# Recognition of a CSD domain-containing protein by an antibody Fv

The target is a CSD domain-containing protein from Lentilactobacillus: MLYGTIKTYNAKNGFGFIDQDEGDTLFFFKNAFHEEDYRRIQPGAKVSFVVVEGQKGPQAAKGQIVDD

The starting Fv, numbered sequentially along its heavy (H:) and light (L:) chains, is: VH: QVQLVQSGAEVKKPGSSVKVSCKASGYGFSRLLISWVRQAPGQGLEYLGYIIVIVSYANYNEKFKGRVTITADKSTSTAYMELSSLRSEDTAVYYCARHHIMLRRGKNFLVWGQGTMVTVSS VL: DVVMTQSPLSLPVTLGQPASISCRSSQSLQSSAGFISLNWFQQRPGQSPRRLIYKASNRASGVPDRFSGSGSGTDFTLKISRVEAEDVGVYYCMQDAQDIATFGQGTKLEIK

This is the structural model for those sequences.
């Protein structure tokens, strides 16, 4: 489980970047998160996630907004 | 190892356009963010904009006011930067640089193209 | 636009001695979570730039440990503990806190 903070989010196009707690900035598609969380994806939101192997290579998945 | 190879030097007249190419060798082109940076002779670095290849999303330094267009062709693993309405002050070396959007440690901006000299003169 | 201001612009240094380069931003580069969007680049004569430091203090892959970065908010420093002949070149700070990055003016490091 990896942790970070949303750095940017382009809501129109459905992607953004996460500042990882440890590491470089990482790209994500909004579908890394559950649809009920889409409105909560915004700069400054704390998140947890994993990186999985997708058809186009590694991608963020199982995204959760970390409350508190 | 991914390398970035840019097109050759160009001499252009004011008012014309230039399109510089940046070909990525290796695989994984769709997972790249390609940035474009220029350097006028004897001057510092200036950021032009970028493209995120997987989503075909580009964004630009507003200083260039719609004169710059950045694109990518996945079939040839090549990014392009086109600058229109050229002026003498656009004379510079133009660089592409890559960011692998899913690598987690220390490799962003490690790979730069060799640079393309664009000279704008009458 | 975030303006990045470096000092000095010219830095002659004796081989084996330390060097220090200052960079100031017109606004804070620190996120609410405490991440710092400040990078340092080196450009050796006749070469493309390369990144030395990211997030103010992290060395990029392959960068010697004589390079270190520090700072927060709007004030940042790149230090070279002992200057070697291969360190000649121009050093740039760059912010990527905004969508479009901006660079400082550059600091030319020379061996005197």
């Amino acid at each position: 489980m990896l942790y970070g903070t949303i750095k940017t989010y382009n809501a129109k196009n459905g992607f953004g970047f996460i500042d990882q707690d440890e590491g470089d900035t990482l790209f994500f598609f909004k579908n890394a998160f559950h649809e009920e969380d889409y409105r909560r994806i915004q700069p400054g939101a704390k998140v947890s996630f994993v990186v999985v192997e997708g058809q186009k290579g590694p991608q963020a998945a199982k995204g959760q907004i970390v409350d508190d | 190892q991914v390398q970035l190879v840019q097109s050759g030097a160009e001499v252009k007249k004011p008012g014309s356009s230039v399109k510089v190419s940046c070909k990525a060798s290796g695989y994984g082109f769709s997972r790249l963010l390609i940035s474009w940076v220029r350097q006028a002779p004897g001057q510092g670095l200036e950021y032009l904009g970028y493209i995120i290849v997987i989503v075909s999303y580009a964004n630009y330094n507003e200083k260039f006011k719609g004169r710059v267009t950045i694109t990518a062709d996945k079939s040839t693993s090549t990014a392009y930067m086109e600058l229109s309405s050229l002026r003498s002050e656009d004379t510079a070396v133009y660089y592409c640089a890559r960011h692998h959007i899913m690598l987690r440690r220390g490799k962003n901006f490690l790979v730069w193209g060799q640079g393309t000299m664009v000279t704008v003169s009458s | 636009d975030v303006v990045m201001t470096q000092s000095p612009l010219s830095l002659p240094v004796t081989l084996g001695q330390p060097a220090s380069i200052s960079c100031r931003s017109s606004q804070s580069l620190q996120s609410s979570a405490g991440f710092i969007s400040l990078n340092w680049f080196q450009q050796r004569p006749g070469q493309s730039p390369r990144r030395l430091i990211y997030k103010a203090s992290n060395r990029a892959s392959g960068v010697p440990d004589r390079f270190s970065g520090s700072g927060s908010g709007t004030d940042f420093t790149l230090k070279i503990s002992r200057v070697e002949a291969e360190d000649v070149g121009v050093y740039y700070c760059m912010q990527d806190a905004q969508d479009i990055a901006t660079f400082g003016q550059g600091t030319k490091l020379e061996i005197k």

All structures and binding changes described here are computed, not measured.

## The heavy-chain loops and the aromatic face

The first design puts serine in place of H:Met102 and tyrosine in place of H:Arg105, both in CDR-H3, and predicted association with the target deteriorates. The methionine lies against the target's Leu26, Phe27, Pro58 and Gln59 (target residues carry no prefix), while the arginine only grazes Glu22 and Asp24. The variant cannot be placed reliably. A small, polar serine plausibly covers this largely nonpolar patch poorly, but the two edits cannot be separated. The starting Fv remains the working design.

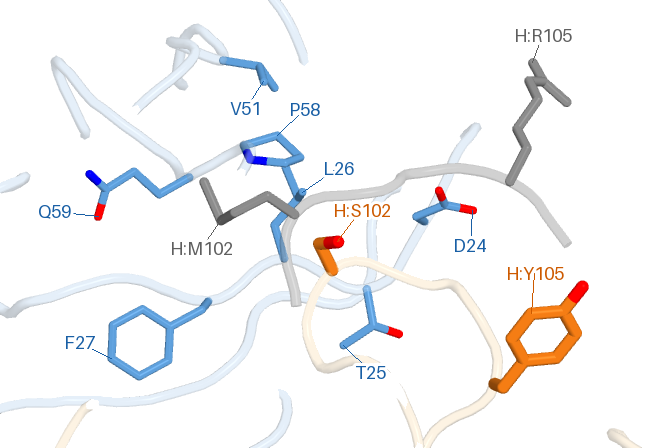
Serine at H:102 and tyrosine at H:105 near Asp24, Leu26, Phe27 and Pro58, with old side chains gray, new ones orange and target residues blue. Each close-up shows one of several predicted models, with close polar atoms joined by dashes; the text counts only contacts that most of the models share.

Against the working design, tryptophan in place of H:Ile52 in CDR-H2 is predicted to give a far poorer binder. The isoleucine nestles among Phe15, Phe17 and Phe27, an aromatic face on the target's strands. No dependable pose emerges for the variant, but the likely trouble is size: an indole ring needs much more room than isoleucine.

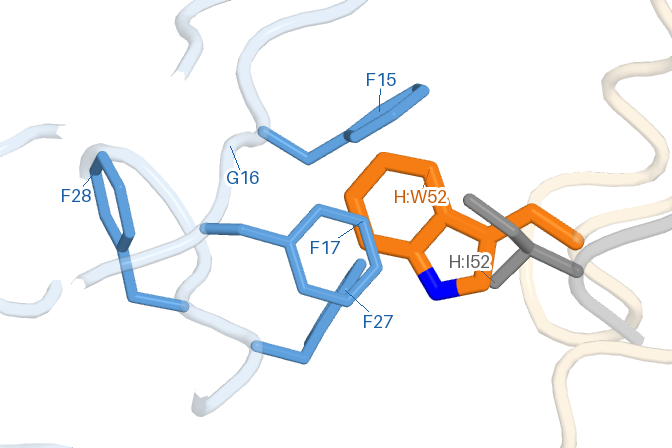
Tryptophan at H:52, laid onto the earlier design's pose, with Phe15, Phe17 and Phe27.

Tryptophan in place of H:Ile52, now with histidine in place of H:Asn108 in CDR-H3, pushes predicted binding sharply downward. The asparagine only brushes Asp24, and the new contacts are uncertain. Since tryptophan alone causes a large loss, it probably accounts for this one too.

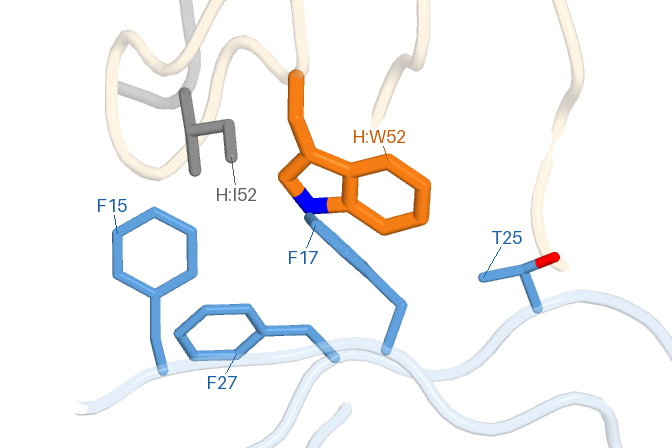
Tryptophan at H:52 with Phe15, Phe17, Thr25 and Phe27.

With tryptophan in place of H:Val55 in CDR-H2 and asparagine in place of L:Phe35 in CDR-L1, the Fv is modelled as a weaker binder. The valine meets Phe15 and Phe29, and the phenylalanine lies along Asp19, Gln20 and Asp21. Crowding at the first site or lost coverage at the second could be responsible, though there is no trustworthy pose to show either.

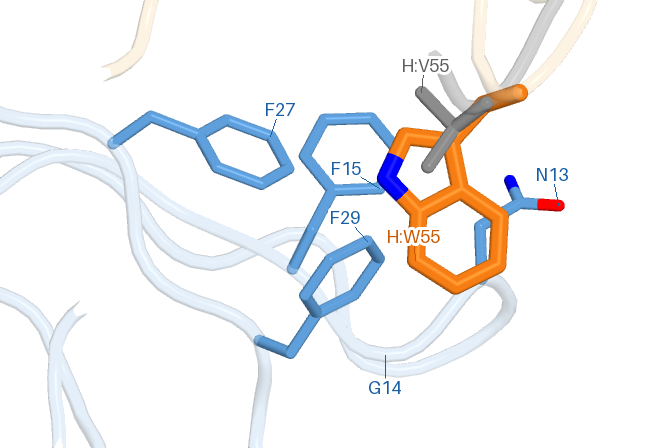
Tryptophan at H:55, laid onto the earlier design's pose, with Phe15, Phe27 and Phe29.

On this prediction, isoleucine in place of H:Tyr57 in CDR-H2 would make binding much weaker. The tyrosine rests against Phe15, while the isoleucine's position is unresolved. Hydrophobicity alone appears insufficient here, perhaps because a short, branched side chain lacks the reach and flat surface of a ring.

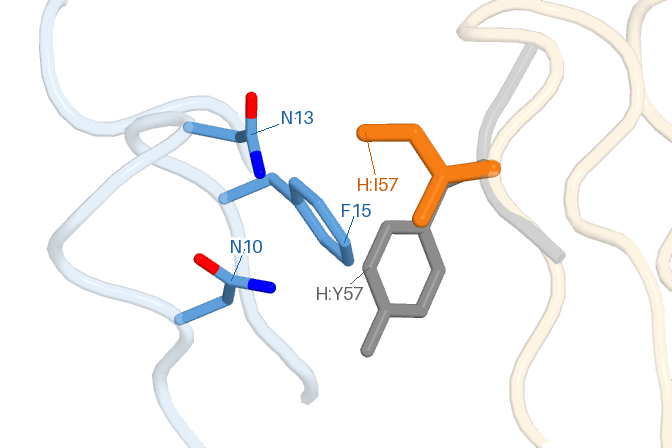
Isoleucine at H:57 with Asn10, Asn13 and Phe15.

## The tip of CDR-H3

With valine in place of H:Leu103 and proline in place of H:Arg104, predicted association improves. The leucine only skims Asp24, whereas the valine settles against Pro58. The arginine touches Leu2 and Gln20 and shares a backbone hydrogen bond with Asp24. Proline keeps Leu2, adds Val51 and bonds through its backbone to Gln20.

Elsewhere, H:Arg31 loses its hold on Lys56. Proline restricts the backbone, so the pair may shape the loop to suit these nonpolar residues, although neither edit is tested alone. Both enter the working design.

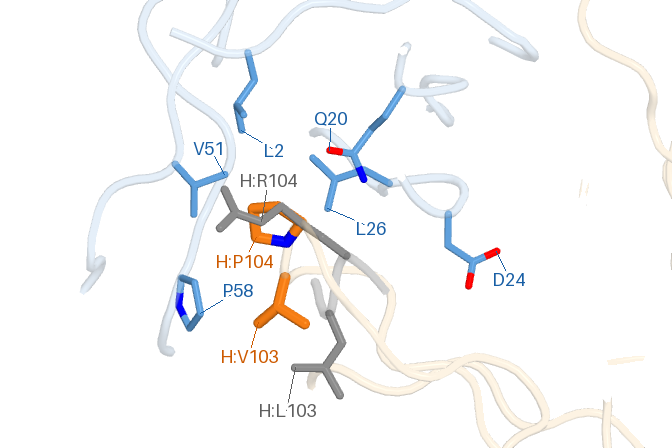
Valine at H:103 and proline at H:104 with Leu2, Gln20, Val51 and Pro58.

Restoring arginine in place of H:Pro104, along with tyrosine in place of L:Phe35, is predicted to leave a far poorer binder than the working design. At stake are the proline's contacts with Leu2, Val51 and Gln20, and the phenylalanine's with Thr5 and Asp19 through Asp21. The variant's arrangement is uncertain, so a looser loop and a poorly accommodated hydroxyl both remain possible causes.

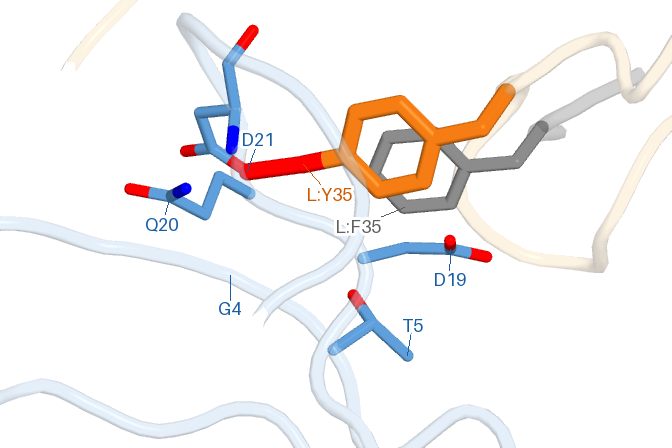
Tyrosine at L:35 with Thr5, Asp19, Gln20 and Asp21.

Phenylalanine in place of H:Met102, with glycine in place of H:Val103, pushes computed binding downward. The ring reaches the same partners as methionine: Phe27, Pro58 and Gln59. Glycine gives up the valine's contact with Pro58, and H:Pro104 loses its bond to Gln20. Added flexibility may unsettle the loop, though the bulkier ring could also contribute.

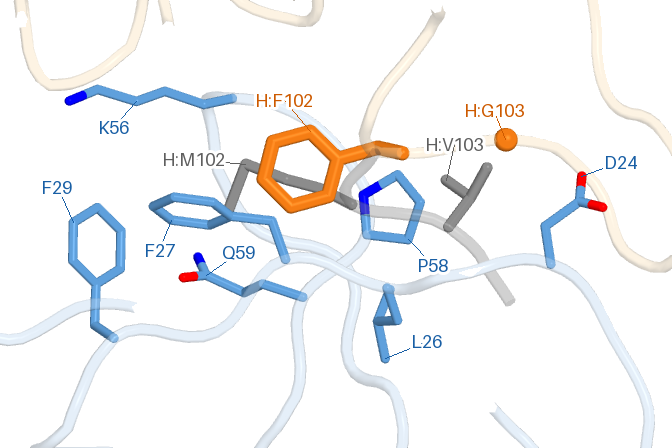
Phenylalanine at H:102 and glycine at H:103 with Leu26, Phe27, Pro58 and Gln59.

## Around the target's acidic loop

As a variant of the working design, histidine in place of the framework residue L:Tyr54 is predicted to bind far more strongly. Tyrosine sits against Gly23, while histidine makes only glancing contact with Asp24.

The contacts of CDR-H3 shift as well. H:Val103 trades Pro58 for a backbone hydrogen bond to Gln20, H:Pro104 gains Leu26 and Pro58, and H:Met102 leaves Phe27 and Gln59. The smaller ring may let the loop reseat, but these mixed changes do not clearly explain so large a gain. The histidine is carried forward.

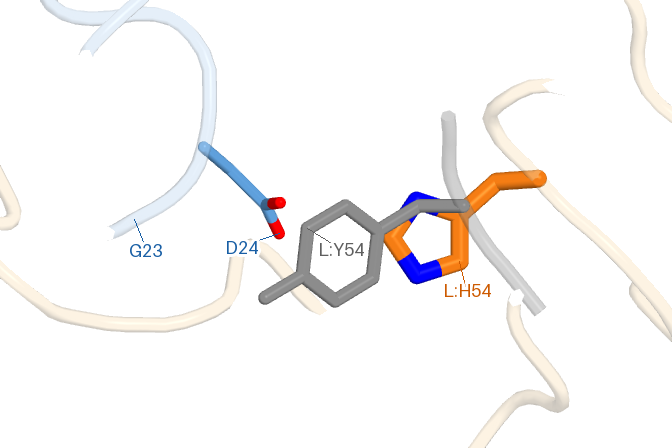
Histidine at L:54 with Gly23 and Asp24.

Arginine in place of H:His99 and serine in place of H:Phe109, at the base of CDR-H3, are expected to make binding stronger. Neither old residue engages the target steadily. The arginine reaches Asp24 and hydrogen-bonds to both the backbone and side chain of Thr25, while serine just brushes Asp24.

Among other shifts, L:Ser37 gains a hydrogen bond to Lys7 and H:Asn108 releases Asp24. A long, positive hydrogen-bond donor seems well suited to this acidic stretch, although the serine's share is unknown. Both edits are kept.

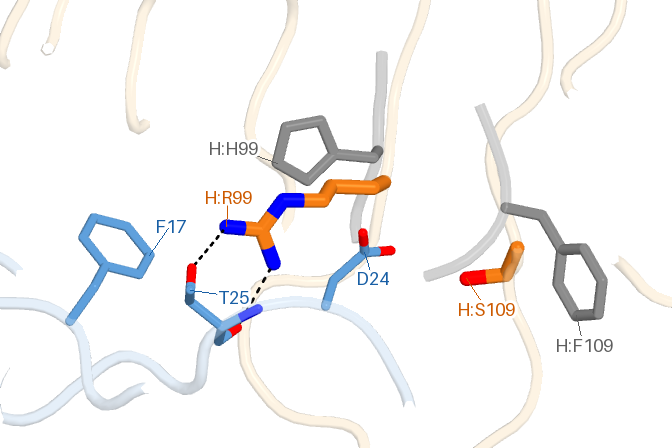
Arginine at H:99 and serine at H:109 with Phe17, Asp24 and Thr25.

## The Lys56 loop and the light-chain flank

With glutamine in place of H:Arg31 in CDR-H1, modelled association improves. In the working design, arginine hydrogen-bonds to the backbones of Lys56 and Pro58. Glutamine preserves those bonds and also fits against Gly57 and Pro58. Meanwhile, Val51 passes from H:Pro104 to H:Met102, L:Lys55 bonds to the Gly23 backbone, and L:Phe35 leaves Thr5. A closer fit, or less positive charge beside Lys56, may explain the gain. Glutamine joins the working design.

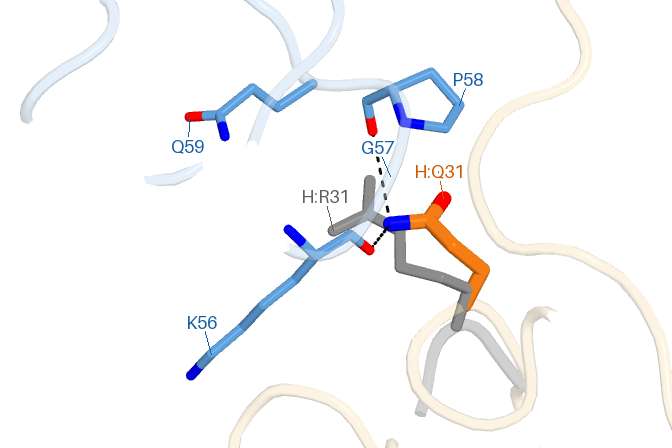
Glutamine at H:31 with Lys56, Gly57, Pro58 and Gln59.

Against that design, aspartate in place of H:Arg99 and isoleucine in place of L:Asn58 in CDR-L2 are predicted to give a poorer binder. Neither new residue holds a lasting contact. The arginine's interactions with Asp24 and Thr25 vanish, as does the asparagine's faint touch on Asp21 and Glu22, and H:Gln31 loses its bonds to the target backbone. A short, negative side chain near Asp24 is a plausible liability, though it is not tested alone.

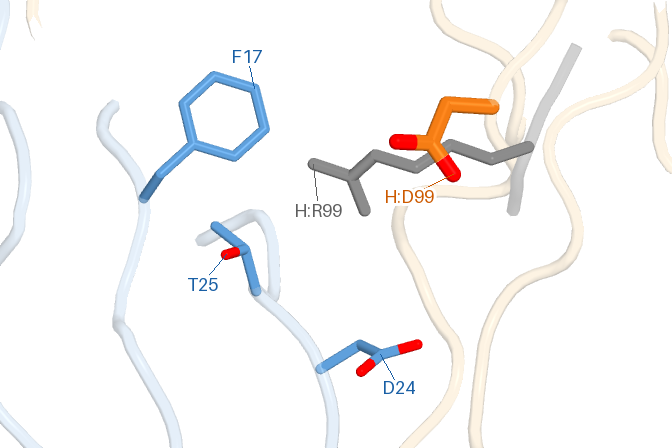
Aspartate at H:99 with Phe17, Asp24 and Thr25.

Histidine in place of H:Val103, with aspartate in place of L:Ser37 in CDR-L1, moves predicted binding downward. Aspartate turns the hydrogen bond with Lys7 into a salt bridge. Histidine leans on Pro58, the backbone bond to Gln20 passes to H:Pro104, and H:Gln31 loses Gly57 and Pro58. The histidine may compete with glutamine for this loop, or the salt bridge may not repay the cost of stripping water from its charges.

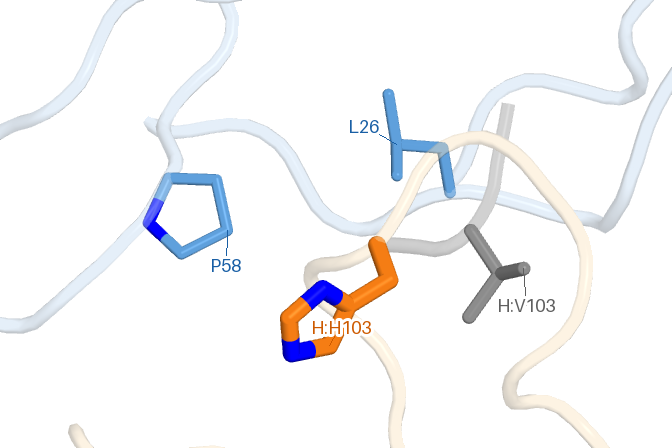
Histidine at H:103 with Leu26 and Pro58.

The design with tryptophan in place of H:Gln31 and lysine in place of L:Asn58 is computed to be a weaker binder. Tryptophan spreads over Phe27 and Lys56 through Gln59, keeping the hydrogen bond to Lys56 but not that to Pro58. Lysine forms a salt bridge with Glu22, which asparagine hardly reaches. However, H:Leu33 loses Phe17 and H:Ile54 loses Phe29, suggesting that gains at the rim come at the expense of the aromatic face.

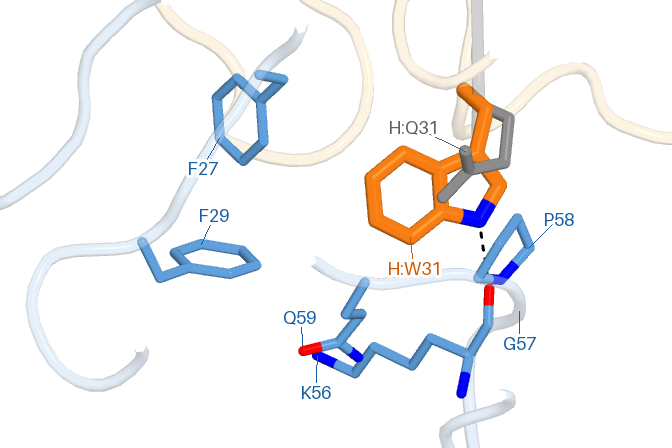
Tryptophan at H:31 with Phe27, Phe29, Lys56 and Pro58.

On this prediction, methionine in place of H:Gln31 would leave binding about the same. It lies against Lys56, Gly57 and Pro58 without glutamine's hydrogen bonds. The fit of a neutral, flexible, medium-sized side chain may therefore matter more than those bonds. Glutamine stays in the working design.

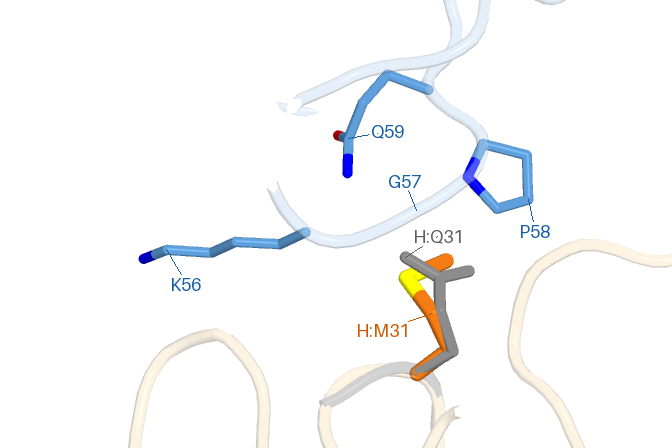
Methionine at H:31 with Lys56, Gly57, Pro58 and Gln59.

With tyrosine in place of H:Arg105 and lysine in place of L:Phe35, predicted association deteriorates. Tyrosine retains the contact with Leu2 and adds Gly23, but lacks the arginine's backbone bond to Gln20. Lysine still meets Asp19 and replaces the ring's packing against Gln20 with a hydrogen bond to its backbone. H:Pro104 gains bonds to Gln20 and Asp24, while H:Gln31 slips from Gly57 and Pro58. These offsetting changes single out neither edit.

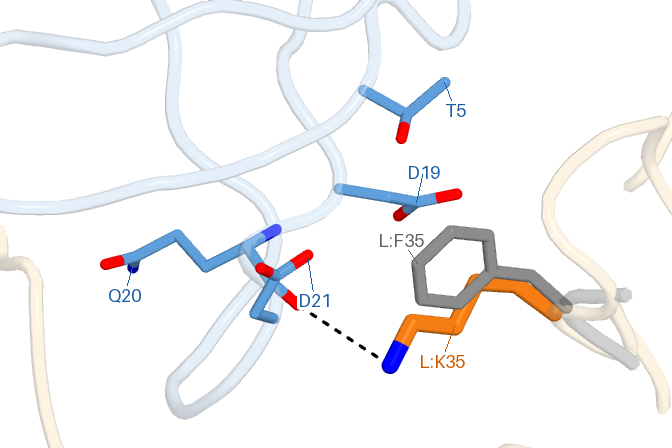
Lysine at L:35 with Thr5, Asp19, Gln20 and Asp21.

## The whole interface

The best design of the series carries H:Gln31, H:Arg99, H:Val103, H:Pro104, H:Ser109 and L:His54. Its interface is modelled with confidence, and it is predicted to bind far better than the starting Fv.

Its sequence is: VH: QVQLVQSGAEVKKPGSSVKVSCKASGYGFSQLLISWVRQAPGQGLEYLGYIIVIVSYANYNEKFKGRVTITADKSTSTAYMELSSLRSEDTAVYYCARRHIMVPRGKNSLVWGQGTMVTVSS VL: DVVMTQSPLSLPVTLGQPASISCRSSQSLQSSAGFISLNWFQQRPGQSPRRLIHKASNRASGVPDRFSGSGSGTDFTLKISRVEAEDVGVYYCMQDAQDIATFGQGTKLEIK

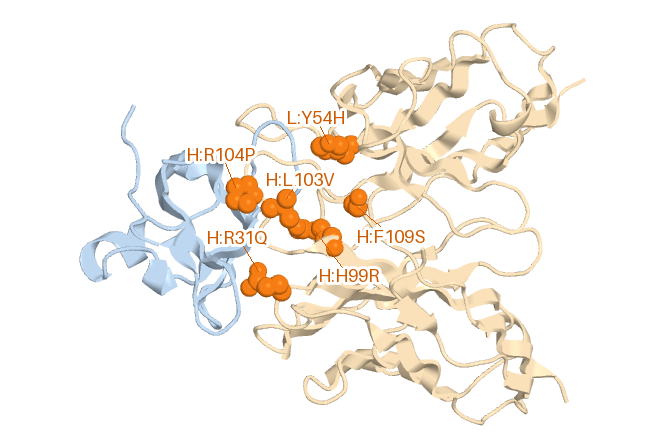
The final complex, with the target pale blue, the binder pale orange and side chains that differ from the start as orange spheres.

The predictions favor compact hydrophobic side chains against Phe15, Phe17, Phe27 and Phe29, supplied by H:Leu33, H:Ile52, H:Ile54, H:Val55 and H:Ile101, with an aromatic ring at H:57. In CDR-H3, where H:Ile101 also pairs with the Phe27 backbone, they favor methionine, valine and proline at H:102 to H:104, covering Leu2, Leu26, Val51 and Pro58 and offering a backbone bond to Gln20.

Around the acidic loop, they favor histidine over tyrosine at L:54, and arginine at H:99 together with serine at H:109. L:Arg51 and L:Lys55 form salt bridges with Asp24 and Asp19, while L:Phe35 covers Asp19 and Gln20. Beside Gly57 and Pro58, glutamine or methionine suits H:31.

They most clearly disfavor tryptophan at H:52 and isoleucine at H:57. Paired edits also caution against tryptophan at H:31 or H:55, an acid at H:99, serine at H:102, glycine or histidine at H:103, and replacing L:Phe35. An added salt bridge or a broader contact does not ensure better predicted binding when packing elsewhere is lost.